# Side-chain changes at a nanobody interface with the SwnK carrier domain

The surface covered by this nanobody (VHH) is a largely helical patch of its target, where charged and polar side chains lie alongside isoleucines and alanines, bordered by a short stretch of loop. The target is the carrier domain of the PKS-NRPS hybrid synthetase SwnK from Metarhizium robertsii. All structures and outcomes described here are predicted, and none is measured.

Target sequence: QPTSELEQRIQAIWSDILGHDRFGIEDNFFRIGGDSVRIIRMQAALEKQLHRPVPTPKLFEHYTIKALAAYLAGTG

Starting nanobody sequence: QLQLVESGGGLVQAGGSMRLSCAASRNTYVRTIGWHRQAPGKQRELVAKITRGGTDYADSVKGRFTISRDNTKNTVYLQMNSLKVEDTAVYYCAAENAYGEPGYWGQGTQVTVSS

The two are predicted to dock like this:
């Protein structure tokens, strides 16, 4: 279960983009239906909701909800 | 997938009050949740919405309706006071998707206000 607002936000974005919610915060985006097109959609949603730039390479690097949330919390 | 179920509708006399509930299958804390209504022969209209940053209301319901959420129950409420016959409609709960559009809808609950 997500334990932070960032994790909750990323989880909601993933479920909308992937069209399903069968995943947890330690699941690999690319093993549950993610791809490079969906990364671009995730970037757009994150930038809109967080009002800050989110570099595309960081989304490939931090490919679990937990890791991405930690990255965003550390840079913000 | 996120599912929404409305409840609490029914028949009420003008001047009365009613509370609608929108129960979600998942936590919606980070989402914009709105109440919409559709009267017979009219277009569906947004009446209230709640975001992380606050609430917003249609002019026709300001001061009479209050939207709130209880995240421990995954539920959003619409408190409707001083009801008028023109408030008669089917009321729908909606949640915005990641793109800012109402992507998830409940089935609706009928509110009928009699004079």
């Amino acid at each position: 279960q997500p334990t932070s607002e960032l994790e909750q936000r990323i989880q909601a974005i993933w479920s909308d983009i992937l069209g399903h919610d069968r995943f947890g915060i330690e699941d690999n985006f690319f093993r549950i239906g993610g791809d490079s097109v969906r990364i671009i959609r995730m970037q757009a949603a994150l930038e809109k909701q967080l009002h800050r730039p989110v570099p595309t390479p960081k989304l490939f690097e931090h490919y679990t909800i937990k890791a991405l949330a930690a990255y965003l919390a550390g840079t913000g | 997938q996120l599912q929404l179920v409305e409840s609490g509708g029914g028949l009420v006399q003008a001047g009365g009050s009613m509370r609608l509930s929108c129960a979600a299958s998942r936590n919606t804390y980070v989402r914009t949740i709105g109440w919409h209504r559709q009267a017979p022969g009219k277009q569906r209209e947004l009446v209230a919405k709640i975001t992380r940053g606050g609430t917003d209301y249609a002019d026709s319901v300001k001061g009479r309706f209050t939207i709130s959420r209880d995240n421990t129950k995954n539920t959003v409420y619409l408190q409707m006071n001083s009801l008028k016959v023109e408030d008669t409609a089917v009321y729908y709960c909606a949640a915005e998707n990641a793109y800012g559009e109402p992507g998830y809808w409940g089935q609706g609950t009928q509110v009928t206000v009699s004079s």

Residues are numbered sequentially along each chain, without an antibody numbering scheme. In the starting model, the binder's Q1 and R26 meet the target loop at G19 and D21, while its Y29, V30 and R52 lie against target E5, Q8 and R9. Binder residues R31, A98 and Y104 gather around target D16, and the backbone of Y99 reaches target K48. Each mutant is made from, and compared with, the best design so far, called the template.

## 1. A98I

Within the binder, the A98I change decreases predicted affinity for the target. A98, in CDR3, rests against target I13 and D16 and hydrogen-bonds to D16 through its backbone. Isoleucine keeps these contacts, reaches target I17 and A45, and adds a backbone hydrogen bond to Q49. The added contacts do not explain the loss, although a branched side chain may fit here only with strain. Alanine stays.

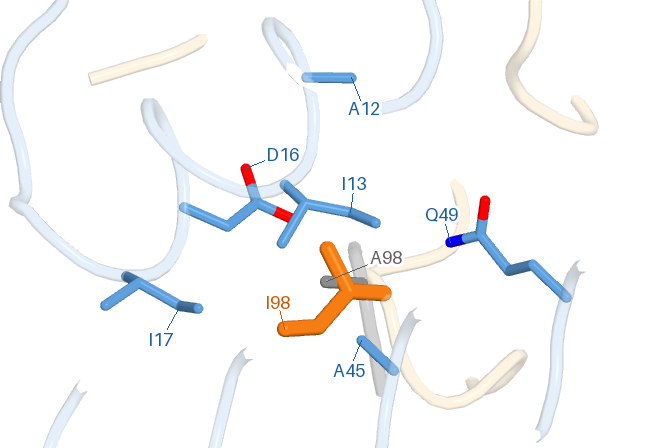
A98I beside target A12, I13, D16, I17, A45 and Q49, with the old side chain in gray, the new one in orange and target residues in blue. Throughout, dashed lines are the polar contacts of just the one model drawn; the text follows the consensus of the predictions, so the two can differ.

## 2. R26E+V30S

The R26E+V30S mutant is predicted to be a far worse binder than the template. In CDR1, R26 forms a salt bridge with target D21, and V30 lies against target Q8 and R9. The mutant cannot be placed reliably on the target and is dropped. Glutamate would plausibly repel D21, and serine offers less nonpolar surface than valine, but the two effects cannot be separated.

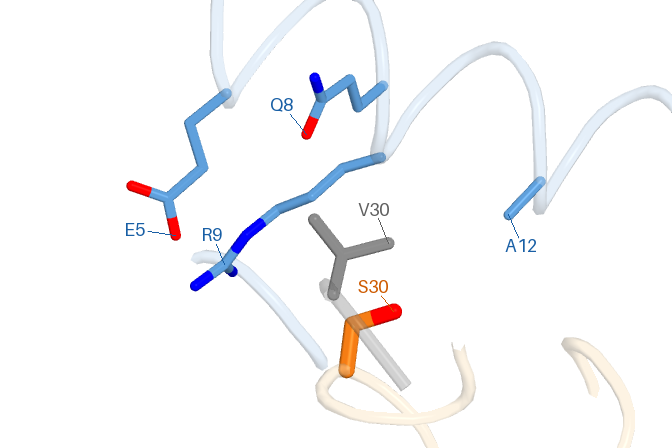
V30S with target E5, Q8, R9 and A12.

## 3. R52S

For the binder carrying R52S, modelled association is about on par with the template. R52, in CDR2, forms a salt bridge with target E5 but also sits near the like charge of target R9. Serine gives up the bridge and hydrogen-bonds to R9, so the lost attraction and the relieved repulsion may roughly cancel. The template keeps R52.

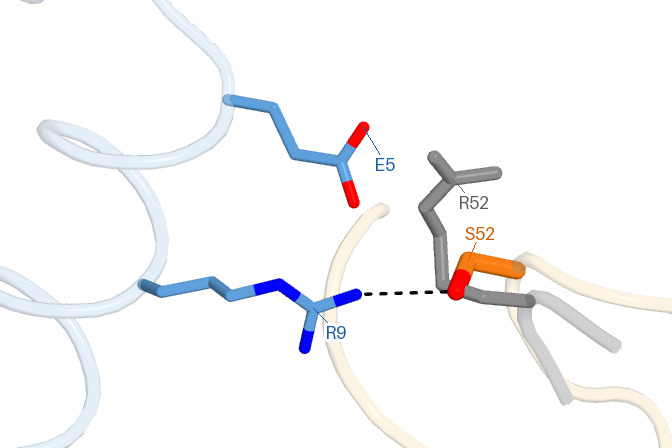
R52S beside target E5 and R9.

## 4. G103A

In the presence of G103A, predicted binding is enhanced. Neither glycine nor alanine makes a lasting target contact from this CDR3 position. Nearby, however, binder Y99 gains a hydrogen bond to the backbone of target R41 and packing against A45. Alanine allows fewer backbone conformations than glycine, so it may act indirectly by settling the loop. This mutant becomes the template.

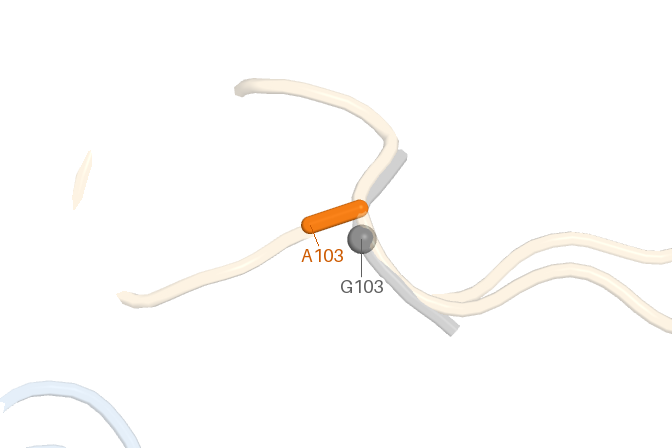
G103A, with no target residue near enough to be drawn.

## 5. R52N

The R52N change leaves the binder's computed hold neither clearly tighter nor looser. Asparagine replaces the salt bridge to target E5 with a hydrogen bond and removes the positive charge near target R9. As with serine, a neutral polar group appears to be an even trade for arginine, and the template is unchanged.

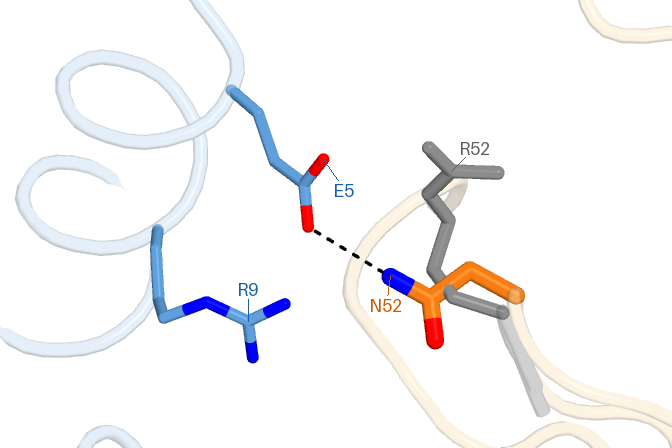
R52N with target E5 and R9.

## 6. R52F+G100A

Together, the R52F+G100A changes decrease the binder's predicted affinity. Phenylalanine still lies against target E5 but offers it no polar partner. Position 100, in CDR3, only grazes target K48 as either glycine or alanine. The cost may come from lost polar bonding at 52, lost flexibility at 100, or both, and neither change is kept.

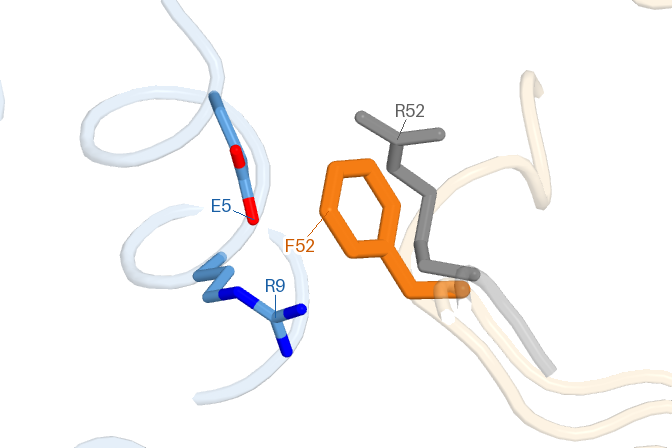
R52F next to target E5 and R9.

## 7. V30Y

The V30Y mutant is modelled as a far worse binder than the template. In the current template, V30 fits against target Q8 and R9, with a backbone hydrogen bond to R9. With tyrosine, no dependable bound arrangement emerges. The ring is probably too large for a position so close to the helix, and valine remains.

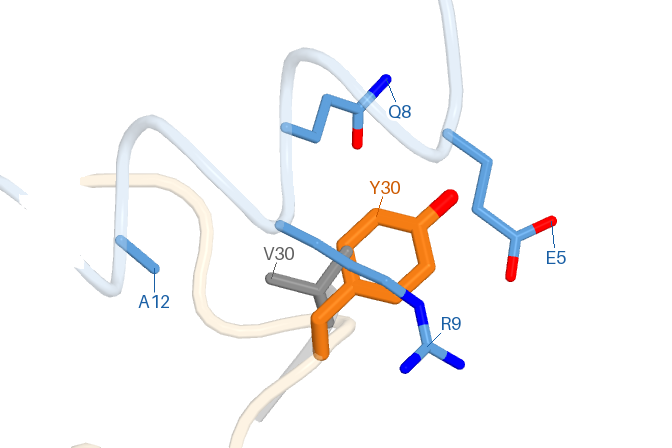
V30Y beside target E5, Q8, R9 and A12.

## 8. V30L+R52I

For the binder carrying V30L+R52I, predicted association is strongly disfavored relative to the template. V30 and R52 together cover target E5, Q8 and R9, whereas the mutant's placement is too uncertain to assign contacts. Leucine reshapes the packing at 30 and isoleucine removes the polar group at 52. Either or both could be responsible, and the pair is set aside.

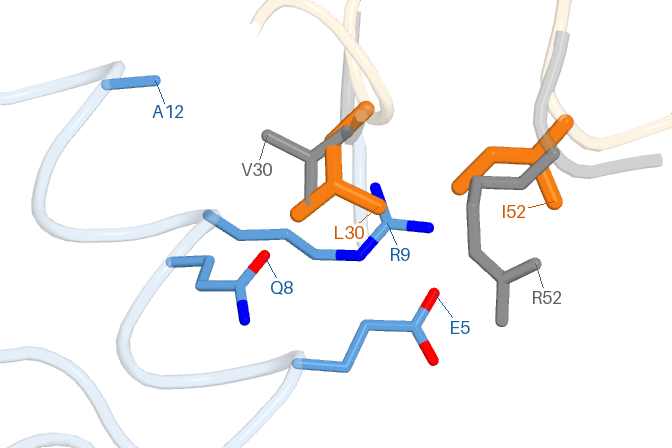
V30L+R52I with target E5, Q8, R9 and A12.

## 9. Y99W+Y104F

With Y99W+Y104F, binding appears enhanced in the model. Binder Y99 touches target A44 and A45 and hydrogen-bonds to the R41 backbone. Tryptophan preserves these interactions and extends the packing to D16, I17 and R41. Also in CDR3, F104 stays against target D16 but loses the tyrosine's hydrogen bond. The broader indole ring is the likelier source of the gain, though this pair alone cannot establish that. Both changes enter the template.

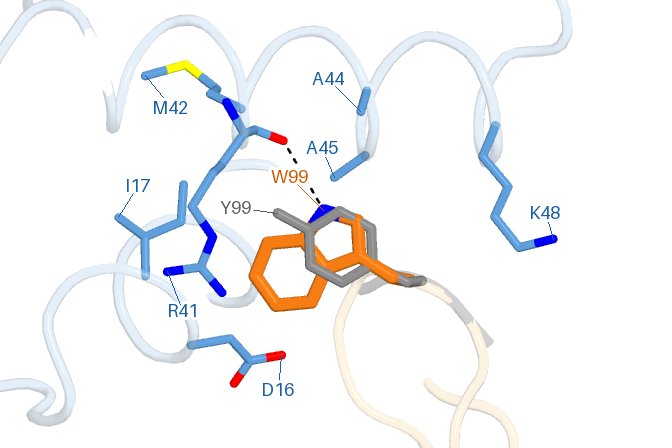
Y99W among target D16, I17, R41, M42, A44, A45 and K48.

## 10. W99Y

The reversal W99Y makes the binder's predicted hold much looser. Tyrosine retains the hydrogen bond to the target R41 backbone and the contact with A45, but no longer packs against D16, I17, R41 or A44. Because F104 is still present, this comparison isolates position 99 and supports the inference that the larger ring helps by spanning more of the site. W99 is retained.

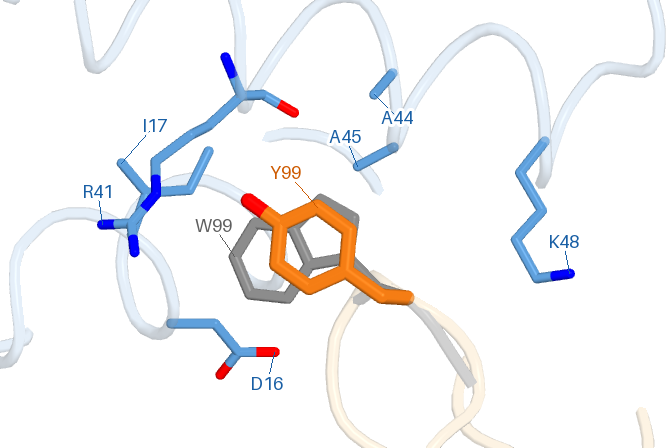
W99Y among target D16, I17, R41, A44, A45 and K48.

## 11. R31S+R52I

The R31S+R52I changes sharply decrease computed affinity. In the template, R31 of CDR1 forms a salt bridge with target D16, as R52 does with target E5. The mutant can form neither, has no well-defined binding position, and is discarded. Loss of R31 is a plausible cause, but R52I also appears in mutant 8 and may carry its own penalty.

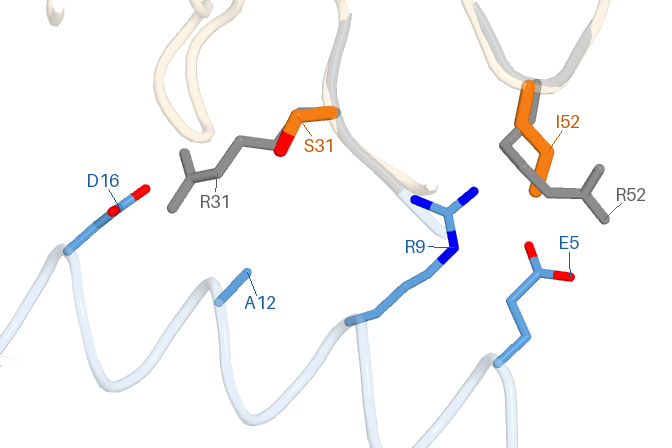
R31S+R52I laid onto the earlier design's pose, with target E5, R9, A12 and D16.

## 12. V30L+G100L

The V30L+G100L mutant is predicted to be about as good a binder as the template, which stays in place. L30 touches target E5 as well as Q8 and R9, but lacks the backbone hydrogen bond to R9. L100 settles against target K48, and binder W99 gains a backbone hydrogen bond to that lysine. Gains and losses may balance. Leucine at 30 is thus tolerable in this setting, which casts suspicion on R52I in mutant 8.

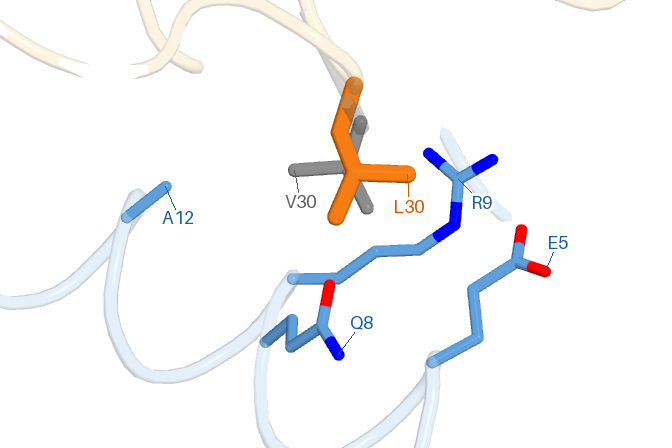
V30L next to target E5, Q8, R9 and A12.

## 13. R31D

For the binder carrying R31D, modelled association is heavily disfavored. The change replaces the salt-bridge partner of target D16 with a like charge, and no reliable complex is obtained. This single change shows that position 31 matters in its own right, presumably through lost attraction and added repulsion. Arginine is kept.

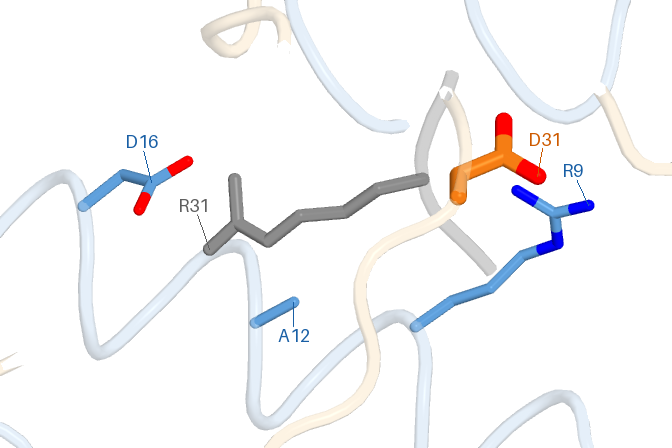
R31D superimposed on the earlier design's pose, with target R9, A12 and D16.

## 14. R26L+N97G

In the presence of R26L+N97G, predicted binding is diminished. Leucine maintains contact with target D21 but cannot reproduce the salt bridge of R26. Position 97, in CDR3, only brushes target D16 before and after. The missing charge pair is the visible loss, although glycine might also loosen the loop. Neither change is carried forward.

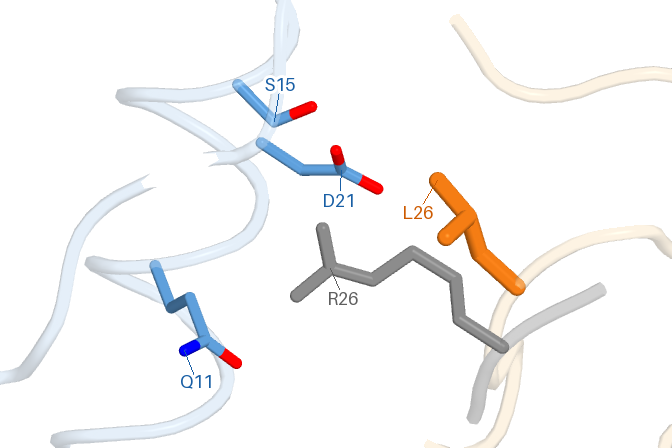
R26L with target Q11, S15 and D21.

## 15. R31N+F104V

With R31N+F104V, the binder's expected hold is far looser. Both positions face target D16 in the template, R31 through its charge and F104 through its ring. The mutant has no trustworthy placement and is not adopted. A neutral amide and a smaller hydrophobic group probably leave D16 poorly complemented, though the share of each is unknown.

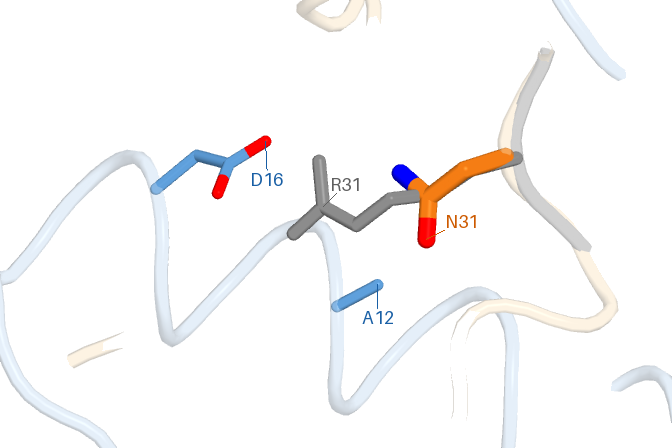
R31N laid onto the earlier design's pose, beside target A12 and D16.

## 16. F104Y

The F104Y change increases the binder's predicted affinity. The ring continues to rest on target D16, and the restored hydroxyl hydrogen-bonds to it again, as suits a donor beside a carboxylate. This suggests that mutant 9 improves despite Y104F, with the benefit of tryptophan masking the cost. Y104 joins W99 and A103 in the template.

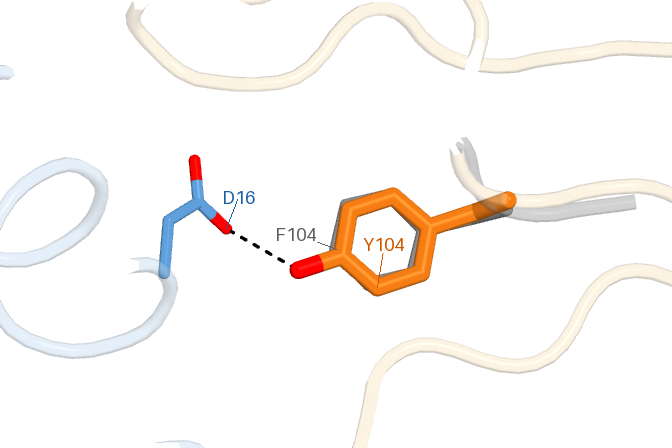
F104Y beside target D16.

## 17. G100R

The G100R mutant is computed to be a worse binder than the template. Glycine scarcely reaches target K48, whereas arginine lies against it. The added contact brings two positively charged residues together, which may outweigh any benefit from packing. Glycine stays.

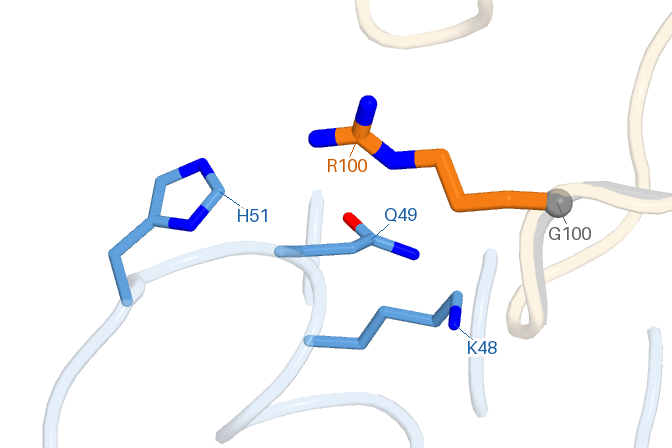
G100R with target K48, Q49 and H51.

## 18. G100K

For the binder carrying G100K, predicted association is disfavored relative to the template. Lysine, like arginine, turns a glancing contact with target K48 into packing, and it is not kept. Since leucine makes that contact without a net penalty in mutant 12, charge is a likelier explanation than size, although V30L complicates the comparison.

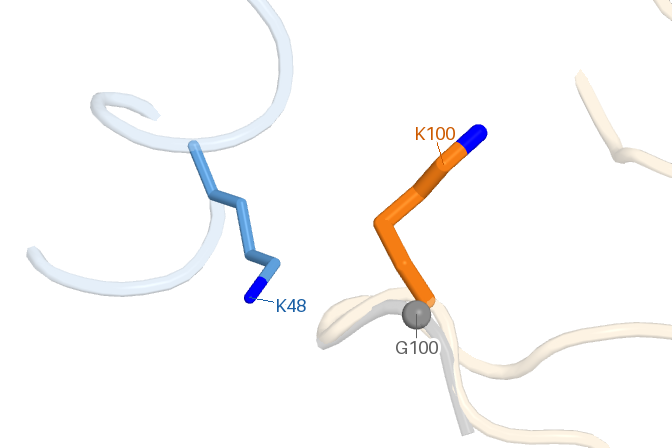
G100K next to target K48.

## 19. V30I

With V30I, binding appears diminished in the model, so the template keeps valine. Isoleucine still meets target Q8 and R9, but the backbone hydrogen bond to R9 disappears. Its extra carbon may hold CDR1 slightly away from the helix.

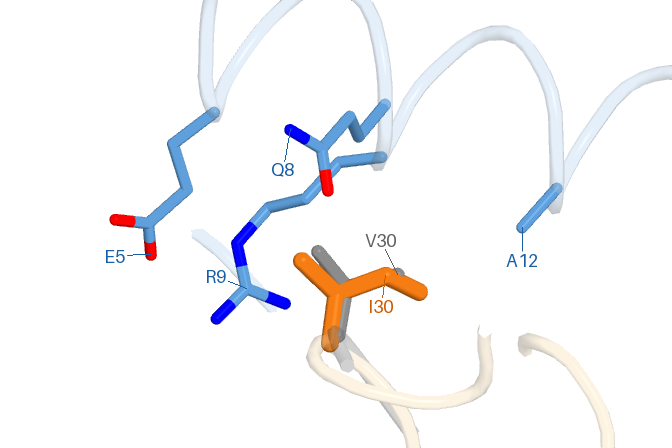
V30I with target E5, Q8, R9 and A12.

## The best design and what the predictions favor

The best design is mutant 16, which differs from the start by Y99W+G103A. It is predicted to bind far better than the starting nanobody, and its interface is modelled with confidence.

Final nanobody sequence: QLQLVESGGGLVQAGGSMRLSCAASRNTYVRTIGWHRQAPGKQRELVAKITRGGTDYADSVKGRFTISRDNTKNTVYLQMNSLKVEDTAVYYCAAENAWGEPAYWGQGTQVTVSS

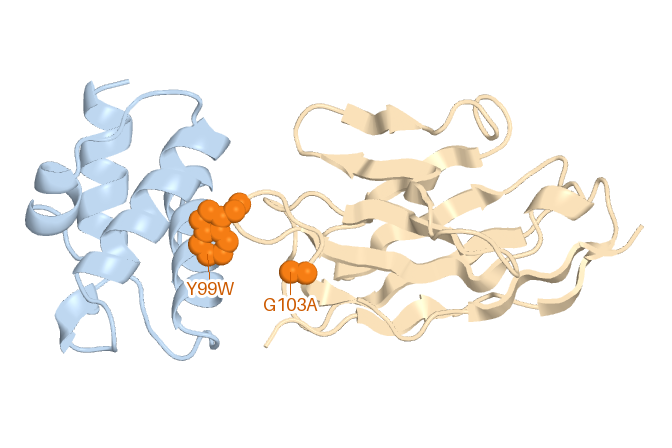
The whole final complex, with the target in pale blue, the binder in pale orange and the side chains changed by Y99W+G103A as orange spheres.

The predictions favor a binder organized around target D16, with arginine at 31 for a salt bridge, tyrosine at 104 for packing and a hydrogen bond, and a small alanine at 98 whose backbone bonds to target D16 and Q49. Tryptophan at 99 spans from target D16 and I17 to R41, A44 and A45, and alanine at 103 seems to support this loop indirectly. Elsewhere, valine at 30 suits target Q8 and R9, while binder Q1 and R26 engage the target loop at G19 and D21. Position 52, between the opposite charges of target E5 and R9, accepts arginine, serine or asparagine about equally.

The predictions disfavor aspartate at 31, tyrosine or isoleucine at 30, isoleucine at 98, and positive charge at 100 beside target K48. On evidence from paired changes only, they also argue against replacing R26, neutralizing R31 or making position 52 hydrophobic. Added bulk is not favored in itself: the modelled surface prefers a broad aromatic ring at 99, compact side chains at 30 and 98, and charged or hydrogen-bonding partners for its acidic residues.